The target was the phenol 2-monooxygenase P0 subunit from Burkholderiales.

Target sequence: MISPSATTGDALPDVDVTRKFVSRVERHDDGLVSFEFAIGWPELSVDLLLPEPAFMAFCDRHQVTRLEN

Starting nanobody sequence: EVQLVESGGGLVQPGGSLRLSCAASGSISRLLIAAWYRQAPGKGRELVAGITSSGRTYYADSVKGRFTISRDNAKNTLYLQMNSLRPEDTAVYYCAFPGMDLPTYDAGDYWGQGTLVTVSS

Folding the sequences together gives this model.
């Protein structure tokens, strides 16, 4: 995927509008991971909570781009 | 296997309205995010509108105030109400359900064949 910094001088047609994002990743003492998952626009997002192995598989399967932690 | 069936496209005059529907078949929905995309001739694919499992909605600036995305969770059906249509809205419209993967790894890459919307006088 092209860089998520689309506002940095190539704002034109670089849109991979199917790109998936993960942000706000927080690992908890009980083995759960909370995070935000988005598609296309980073603002089109949901909050999720998964066990660590499921979070890893989710990120791998969706080929997510990590945004700021 | 999930199949997506778009419907509701057609020919409409400028200023007119259409309602698009997208039904998913063959699966129990764990939809996180659902979206409508469109592709006009000679152009790249554009994200038009999205709706989350919590019901939050987002729109491309070009359709804001004219299009409304909605969802019937019981029927696993996504809708796009398109009002005040303009010739530049002419495109093939596609739905996508990118959140159907847990725990099955089906990551919402399912697309229908699309429904054509033509806005012309």
């Amino acid at each position: 995927m092209i860089s998520p910094s689309a506002t940095t001088g190539d704002a034109l047609p670089d849109v991979d509008v199917t790109r998936k994002f993960v942000s706000r990743v927080e690992r908890h003492d009980d083995g759960l991971v909370s995070f935000e998952f988005a598609i296309g626009w980073p603002e089109l997002s949901v909050d999720l909570l998964l066990p660590e192995p499921a979070f890893m598989a989710f990120c791998d399967r969706h080929q997510v781009t990590r945004l700021e932690n | 296997e999930v199949q997506l069936v778009e419907s509701g496209g057609g020919l409409v005059q400028p200023g007119g309205s259409l309602r698009l529907s997208c039904a998913a078949s063959g699966s129990i929905s764990r939809l996180l995010i659902a979206a409508w995309y469109r592709q006009a001739p000679g152009k790249g694919r554009e994200l038009v509108a999205g709706i989350t499992s919590s019901g939050r909605t987002y729109y491309a600036d070009s359709v804001k105030g004219r299009f409304t995305i909605s969802r019937d969770n019981a029927k696993n059906t996504l809708y796009l109400q398109m009002n005040s249509l303009r010739p530049e809205d002419t495109a093939v419209y596609y739905c996508a359900f990118p959140g159907m993967d847990l725990p099955t790894y089906d990551a919402g890459d399912y697309w229908g064949q699309g429904t054509l919307v033509t806005v012309s006088s």

All structures and outcomes were computed rather than measured, with each effect derived by comparing predicted interfaces.

## Variant 1: binder positions 32 and 52

Introducing phenylalanine in place of Leu32 (CDR1) and arginine in place of Thr52 (CDR2) lowered predicted binding relative to the starting design, the initial running best. Leu32 had rested against target Phe37, Leu48 and Phe58, and Thr52 against target Val46. The variant could not be placed reliably, so crowding of these hydrophobic sites by larger side chains remained conjecture.

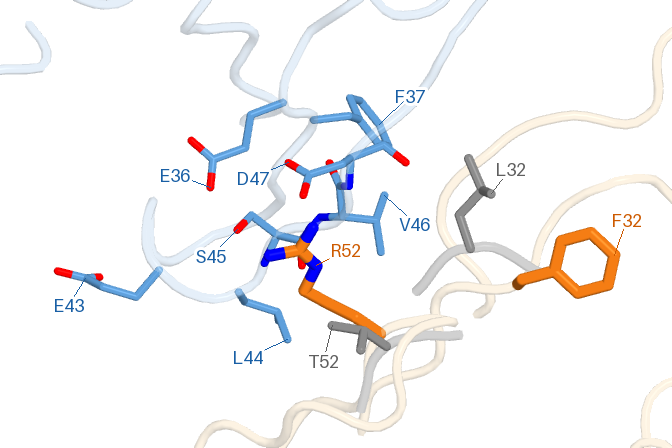
Phenylalanine in place of Leu32 and arginine in place of Thr52, overlaid on the earlier pose near target Phe37 and Val46, with old side chains gray, new ones orange and target residues blue. Here and below, any dashes link polar atoms that lie close in one sampled model; the discussion ignores those that don't recur across predictions.

## Variant 2: binder positions 52 and 109

Serine in place of Thr52 and asparagine in place of Asp109 (CDR3) gave a large predicted loss in affinity. No dependable binding arrangement emerged. Serine lacked threonine's methyl group near target Val46, and asparagine lacked the charge for Asp109's salt bridge with target Lys20. Either could have mattered.

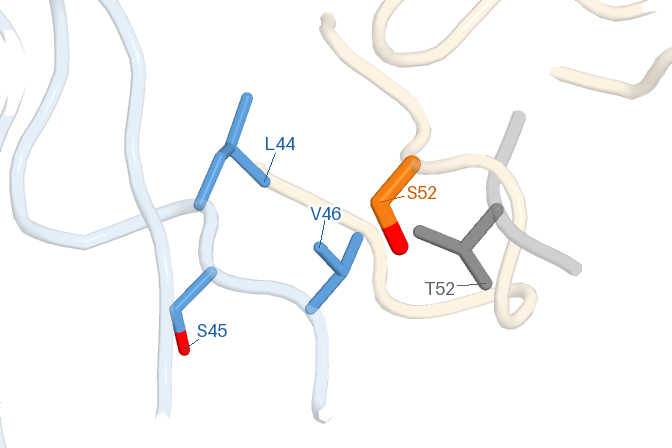
Serine in place of Thr52, beside target Leu44, Ser45 and Val46.

## Variant 3: binder positions 58 and 98

Computationally, the binder carrying lysine in place of Tyr58 (CDR2) and threonine in place of Pro98 (CDR3) bound far more favorably than the running best. Lys58 kept tyrosine's contacts with target Trp41 and Leu44 but lost its packing and backbone hydrogen bond at Glu43. Thr98, like proline, lay against target Ile39.

Elsewhere, binder Asp106 gained a salt bridge with target Arg61, and binder Ala107 reached target Phe58. Target Leu44 now met binder Thr52 instead of Ile33. Removing proline may have let CDR3 settle differently, although neither replacement was tested alone. Both were carried forward in the new running best.

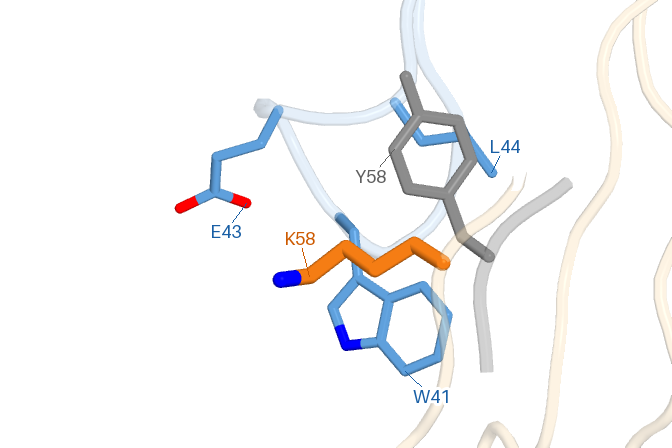
Lysine in place of Tyr58, beside target Trp41, Glu43 and Leu44.

## Variant 4: binder positions 58 and 109

With phenylalanine in place of Lys58 and glutamine in place of Asp109, modelled engagement of the target waned sharply. Phe58 touched target Glu43 instead of Trp41, and Gln109 lay against target Ile39 without the bridge to Lys20. The binder shifted, its Ile33 leaving target Ala38 and Ile39 and its Tyr37 losing a hydrogen bond to the target Val17 backbone. The salt bridge may have helped hold the orientation.

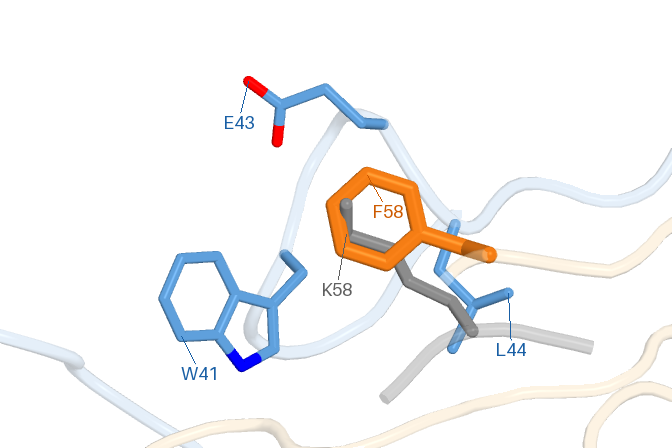
Phenylalanine in place of Lys58, near target Trp41, Glu43 and Leu44.

## Variant 5: binder positions 58 and 107

The net prediction for glutamate in place of Lys58 and tyrosine in place of Ala107 (CDR3) was poorer binding. Ala107 had touched target Phe58 and used its backbone to hydrogen-bond with target His62. Tyrosine kept both partners and added a hydrogen bond to target Lys20. Glu58, however, brought a possibly repulsive negative charge against target Glu43, and binder Arg56 lost its hydrogen bond to the target Ser45 backbone.

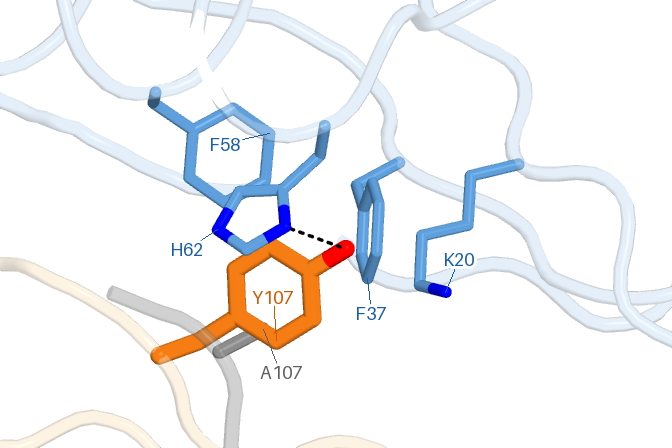
Tyrosine in place of Ala107, among target Lys20, Phe37, Phe58 and His62.

## Variant 6: binder positions 33 and 59

With leucine in place of Ile33 (CDR1) and lysine in place of Tyr59 (CDR2), the binder was expected to track the running best closely. Leu33 kept target Ile39 and traded Ala38 for Phe37 and Val46, plausibly an even hydrophobic exchange. Binder position 59 only grazed target Trp41 with either side chain. Neither replacement was retained.

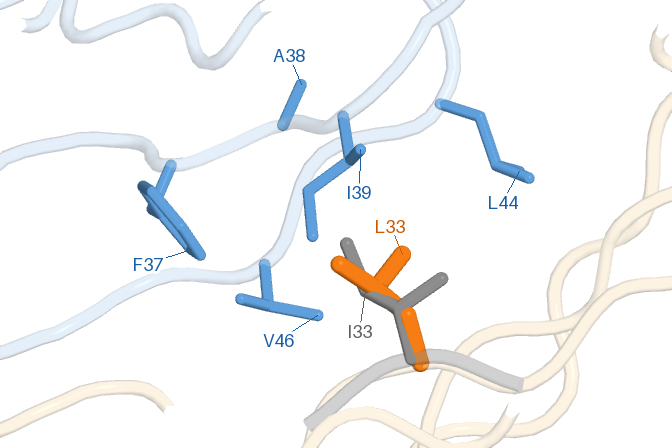
Leucine in place of Ile33, near target Phe37, Ala38, Ile39 and Val46.

## Variant 7: binder positions 105 and 107

Introducing phenylalanine in place of Tyr105 (CDR3) and tyrosine in place of Ala107 lowered predicted binding. Phe105 preserved the contacts with target Leu50, Pro51 and Ala54. Tyr107 leaned on target Phe58 and His62 but lacked alanine's backbone hydrogen bond. This second decline with Tyr107 suggested that a small residue suited the site better.

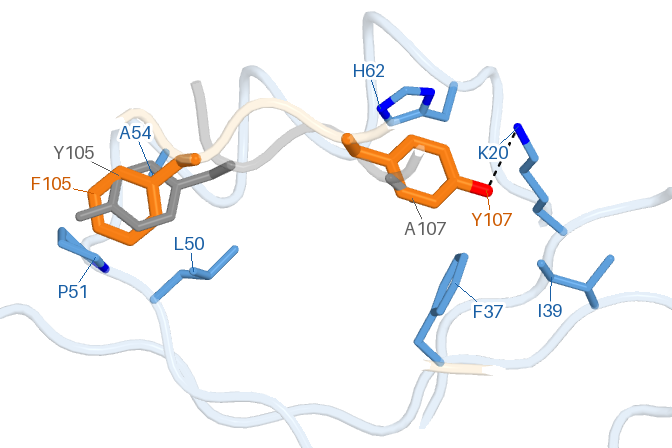
Phenylalanine in place of Tyr105 and tyrosine in place of Ala107, near target Leu50, Pro51, Ala54 and His62.

## Variant 8: binder positions 32 and 98

Glutamate in place of Leu32 and asparagine in place of Thr98 gave a predicted loss in affinity. Glu32 kept target Leu48 but lost Phe37, while Asn98 touched target Phe37 as well as Ile39. The cost of setting a charge against a hydrophobic surface may have outweighed the contacts gained.

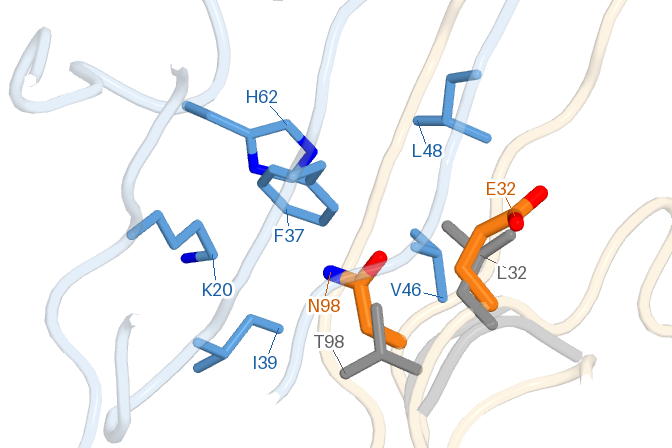
Glutamate in place of Leu32 and asparagine in place of Thr98, near target Phe37, Ile39 and Leu48.

## Variant 9: binder positions 58 and 109

Computationally, the binder carrying tyrosine in place of Lys58 and glutamine in place of Asp109 bound far less favorably than the running best. The restored tyrosine met target Glu43 rather than Trp41 and Leu44. Gln109 lost the salt bridge and merely brushed target Val17 and Ile39. The binder shifted, losing the same Ile33 and Tyr37 interactions as in variant 4, again consistent with an anchoring role for its Asp109.

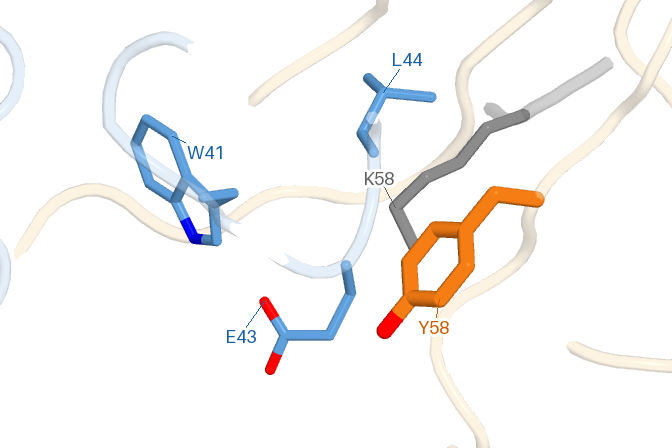
Tyrosine in place of Lys58, beside target Trp41, Glu43 and Leu44.

## Variant 10: binder positions 56 and 100

With isoleucine in place of Arg56 (CDR2) and phenylalanine in place of Met100 (CDR3), modelled engagement waned. Arginine had hydrogen-bonded to the backbone of target Glu43 and Ser45, whereas nonpolar isoleucine found no lasting contact. Phe100 exchanged methionine's packing against target Leu48 and Phe58 for Leu50, which binder Tyr105 no longer touched. Losses in either loop could have explained the decline.

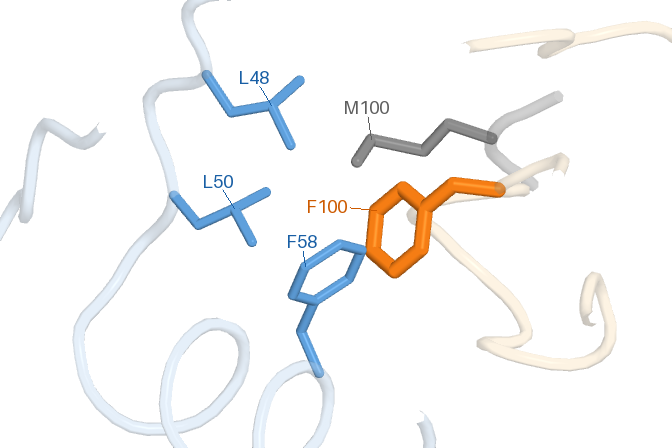
Phenylalanine in place of Met100, near target Leu48, Leu50 and Phe58.

## Variant 11: binder positions 50 and 106

The net prediction for phenylalanine in place of Gly50 (CDR2) and serine in place of Asp106 (CDR3) was much poorer binding. The complex was too uncertain to assign new contacts. Glycine had skimmed target Trp41 and Leu44, perhaps leaving no room for a ring, and neutral serine could not reproduce the salt bridge with target Arg61.

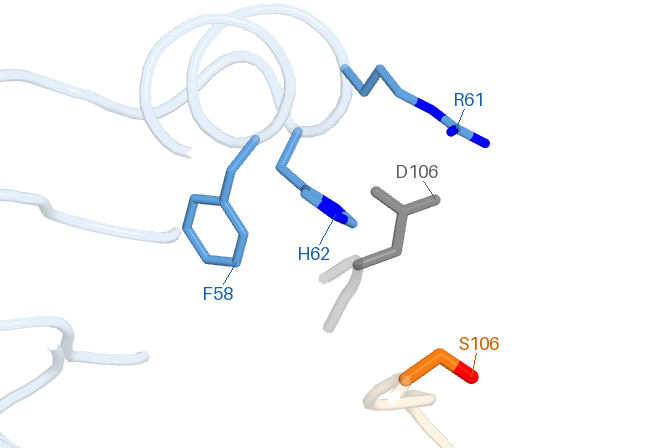
Serine in place of Asp106, overlaid on the earlier pose near target Phe58, Arg61 and His62.

## Variant 12: binder positions 52 and 58

With tyrosine in place of Thr52 and glutamine in place of Lys58, the binder was expected to fall far short of the running best. Thr52 had fitted against target Leu44 and Val46, and Lys58 against target Trp41 and Leu44. No reliable placement was obtained, leaving tyrosine's bulk and the loss of lysine's charge as possible causes.

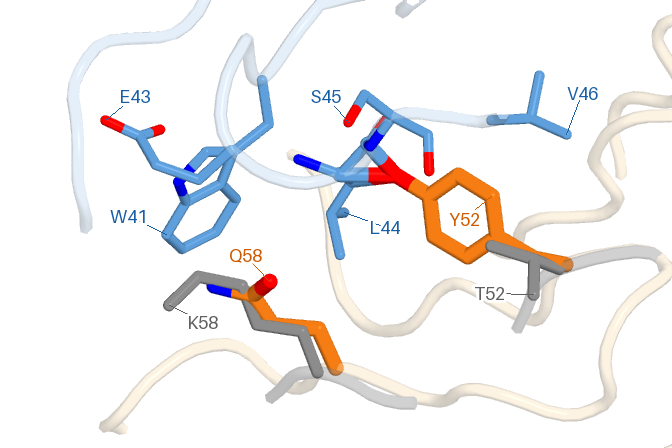
Tyrosine in place of Thr52 and glutamine in place of Lys58, near target Trp41, Glu43, Leu44 and Val46.

## Variant 13: binder positions 52 and 59

Introducing aspartate in place of Thr52 and glutamate in place of Tyr59 greatly lowered predicted binding. Asp52 stayed against target Leu44 and Val46, probably a poor setting for a carboxylate, while Glu59 remained at the fringe of target Trp41. Binder Arg56 lost its hydrogen bond to the target Glu43 backbone, and binder Lys58 parted from target Leu44. A new hydrogen bond from binder Arg30 to the target Asp47 backbone apparently did not compensate.

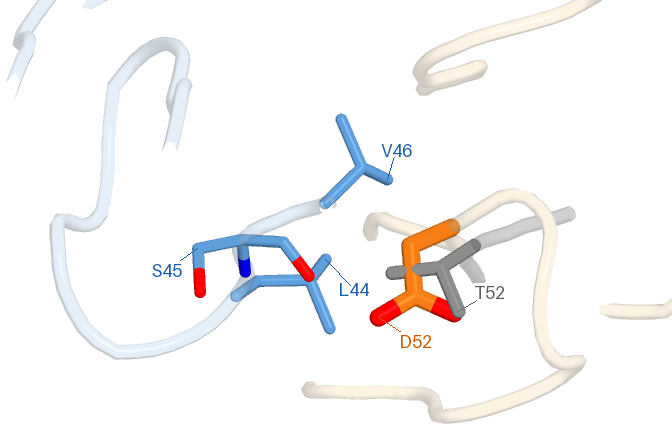
Aspartate in place of Thr52, beside target Leu44, Ser45 and Val46.

## Variant 14: binder positions 32 and 105

Threonine in place of Leu32 and leucine in place of Tyr105 gave a predicted loss in affinity. Thr32 kept target Leu48 but exchanged Phe37 for Val46. Leu105 retained target Ala54 without reaching Leu50 or Pro51. Both smaller side chains probably covered less hydrophobic surface.

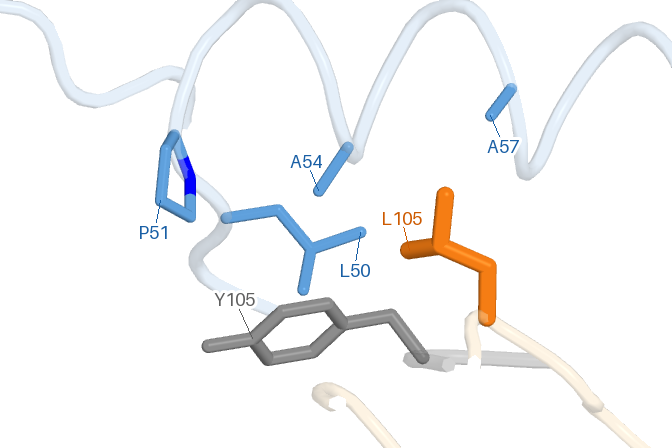
Leucine in place of Tyr105, near target Leu50, Pro51 and Ala54.

## Variant 15: binder positions 57 and 109

Computationally, the binder carrying isoleucine in place of Thr57 (CDR2) and tyrosine in place of Asp109 bound much less favorably than the running best. Binder position 57 scarcely met target Leu44 before or after. Tyr109 rested on target Ile39 instead of pairing with Lys20, and framework contacts from binder Tyr37 to target Thr18 and binder Leu47 to target Val17 disappeared. The missing charge was again a likely cause.

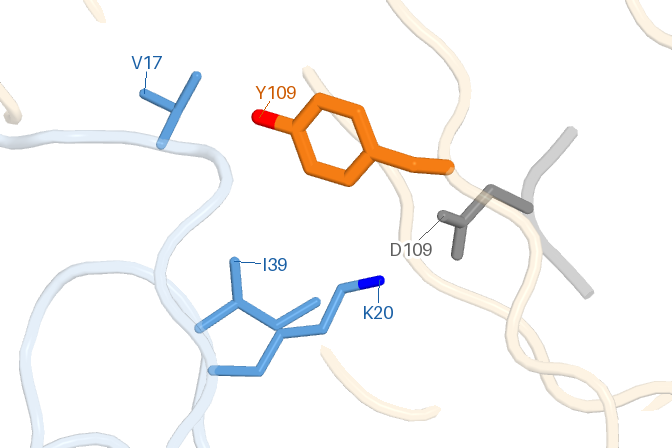
Tyrosine in place of Asp109, near target Val17, Lys20 and Ile39.

## Variant 16: binder positions 98 and 107

With methionine in place of Thr98 and tryptophan in place of Ala107, modelled engagement weakened. Met98 maintained contact with target Ile39. Trp107 spread across target Phe37, Phe58 and His62 but lost alanine's backbone hydrogen bond. As with tyrosine, a large ring here may have disturbed the seating of CDR3.

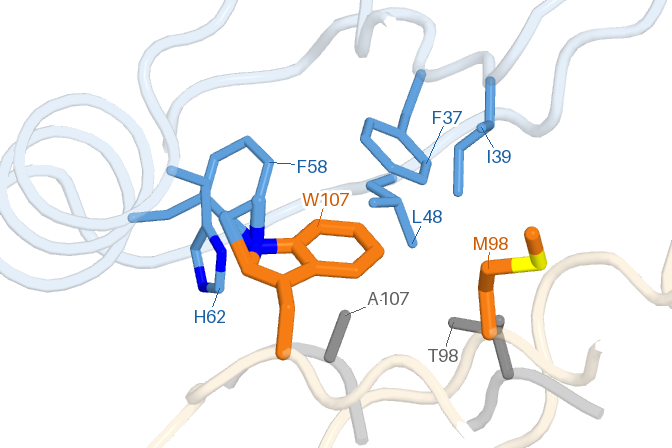
Methionine in place of Thr98 and tryptophan in place of Ala107, near target Phe37, Ile39, Phe58 and His62.

## Variant 17: binder positions 56 and 98

The net prediction for methionine in place of both Arg56 and Thr98 was poorer binding. Met56 lay against target Leu44 without arginine's hydrogen bonds to the target backbone. Met98 extended beyond target Ile39 to Lys20, Phe37 and His62. Together with variant 10, this suggested that the lost hydrogen bonds mattered, although Met98 may also have crowded its site.

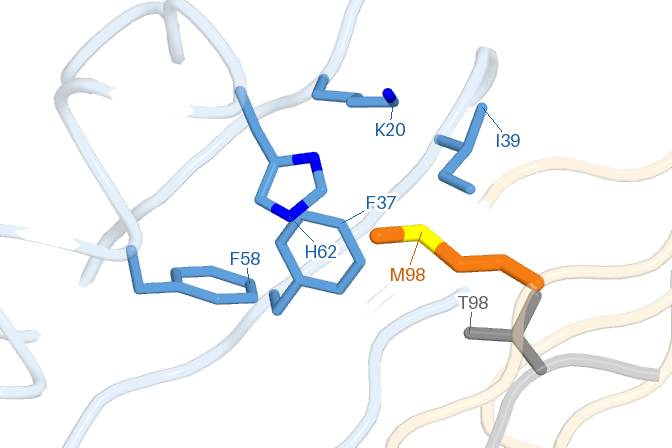
Methionine in place of Thr98, among target Lys20, Phe37, Ile39 and His62.

## Variant 18: binder positions 103 and 108

With alanine in place of Pro103 and aspartate in place of Gly108, both in CDR3, the binder was expected to outbind the running best. Neither position touched the target consistently before or after, so contacts did not explain the gain. An effect on loop shape or electrostatics was possible. Both replacements were carried forward.

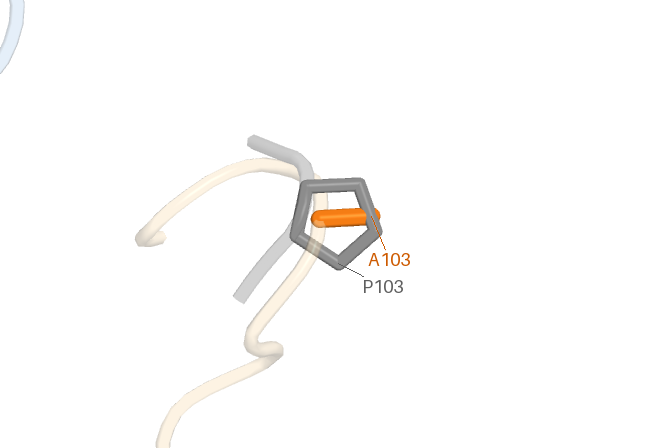
Alanine in place of Pro103, with no target residue close enough to be drawn.

## Overall best design and target preferences

Variant 18 was the overall best, with lysine in place of Tyr58, threonine in place of Pro98, alanine in place of Pro103 and aspartate in place of Gly108. It was predicted to bind far better than the starting design, and its interface was modelled with moderate confidence.

Final sequence: EVQLVESGGGLVQPGGSLRLSCAASGSISRLLIAAWYRQAPGKGRELVAGITSSGRTKYADSVKGRFTISRDNAKNTLYLQMNSLRPEDTAVYYCAFTGMDLATYDADDYWGQGTLVTVSS

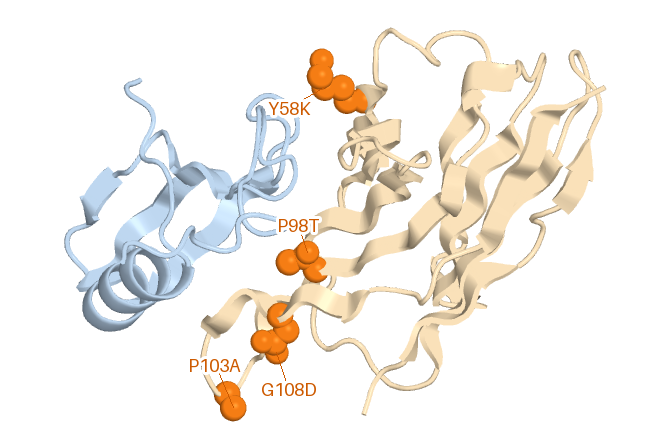
The final complex, with the target pale blue, the binder pale orange and side chains that differ from the start as orange spheres.

Because replacements came in pairs, preferences at single positions remained inferences. The predictions favored hydrophobic coverage of target Phe37, Ile39, Leu48 and Phe58 by binder Leu32, Met100 and isoleucine or leucine at position 33, with an aromatic ring at binder position 105 over target Leu50 and Ala54. Compact residues suited binder positions 52, 98 and 107. Binder framework residues Tyr37, Leu47, Ala60 and Trp111, never varied, covered target Val17, Thr18 and Trp41.

Around this surface, the predictions favored aspartates at binder positions 109 and 106 for target Lys20 and Arg61, respectively, binder Arg56 for the target Glu43 and Ser45 backbone, and binder Lys58 alongside target Trp41, Glu43 and Leu44. On the binder, they disfavored bulk at positions 50, 52 and 107, acidic residues at 32, 52 and 58, and nonpolar residues at 56. Every variant that removed the charge of binder Asp109 showed a large predicted loss.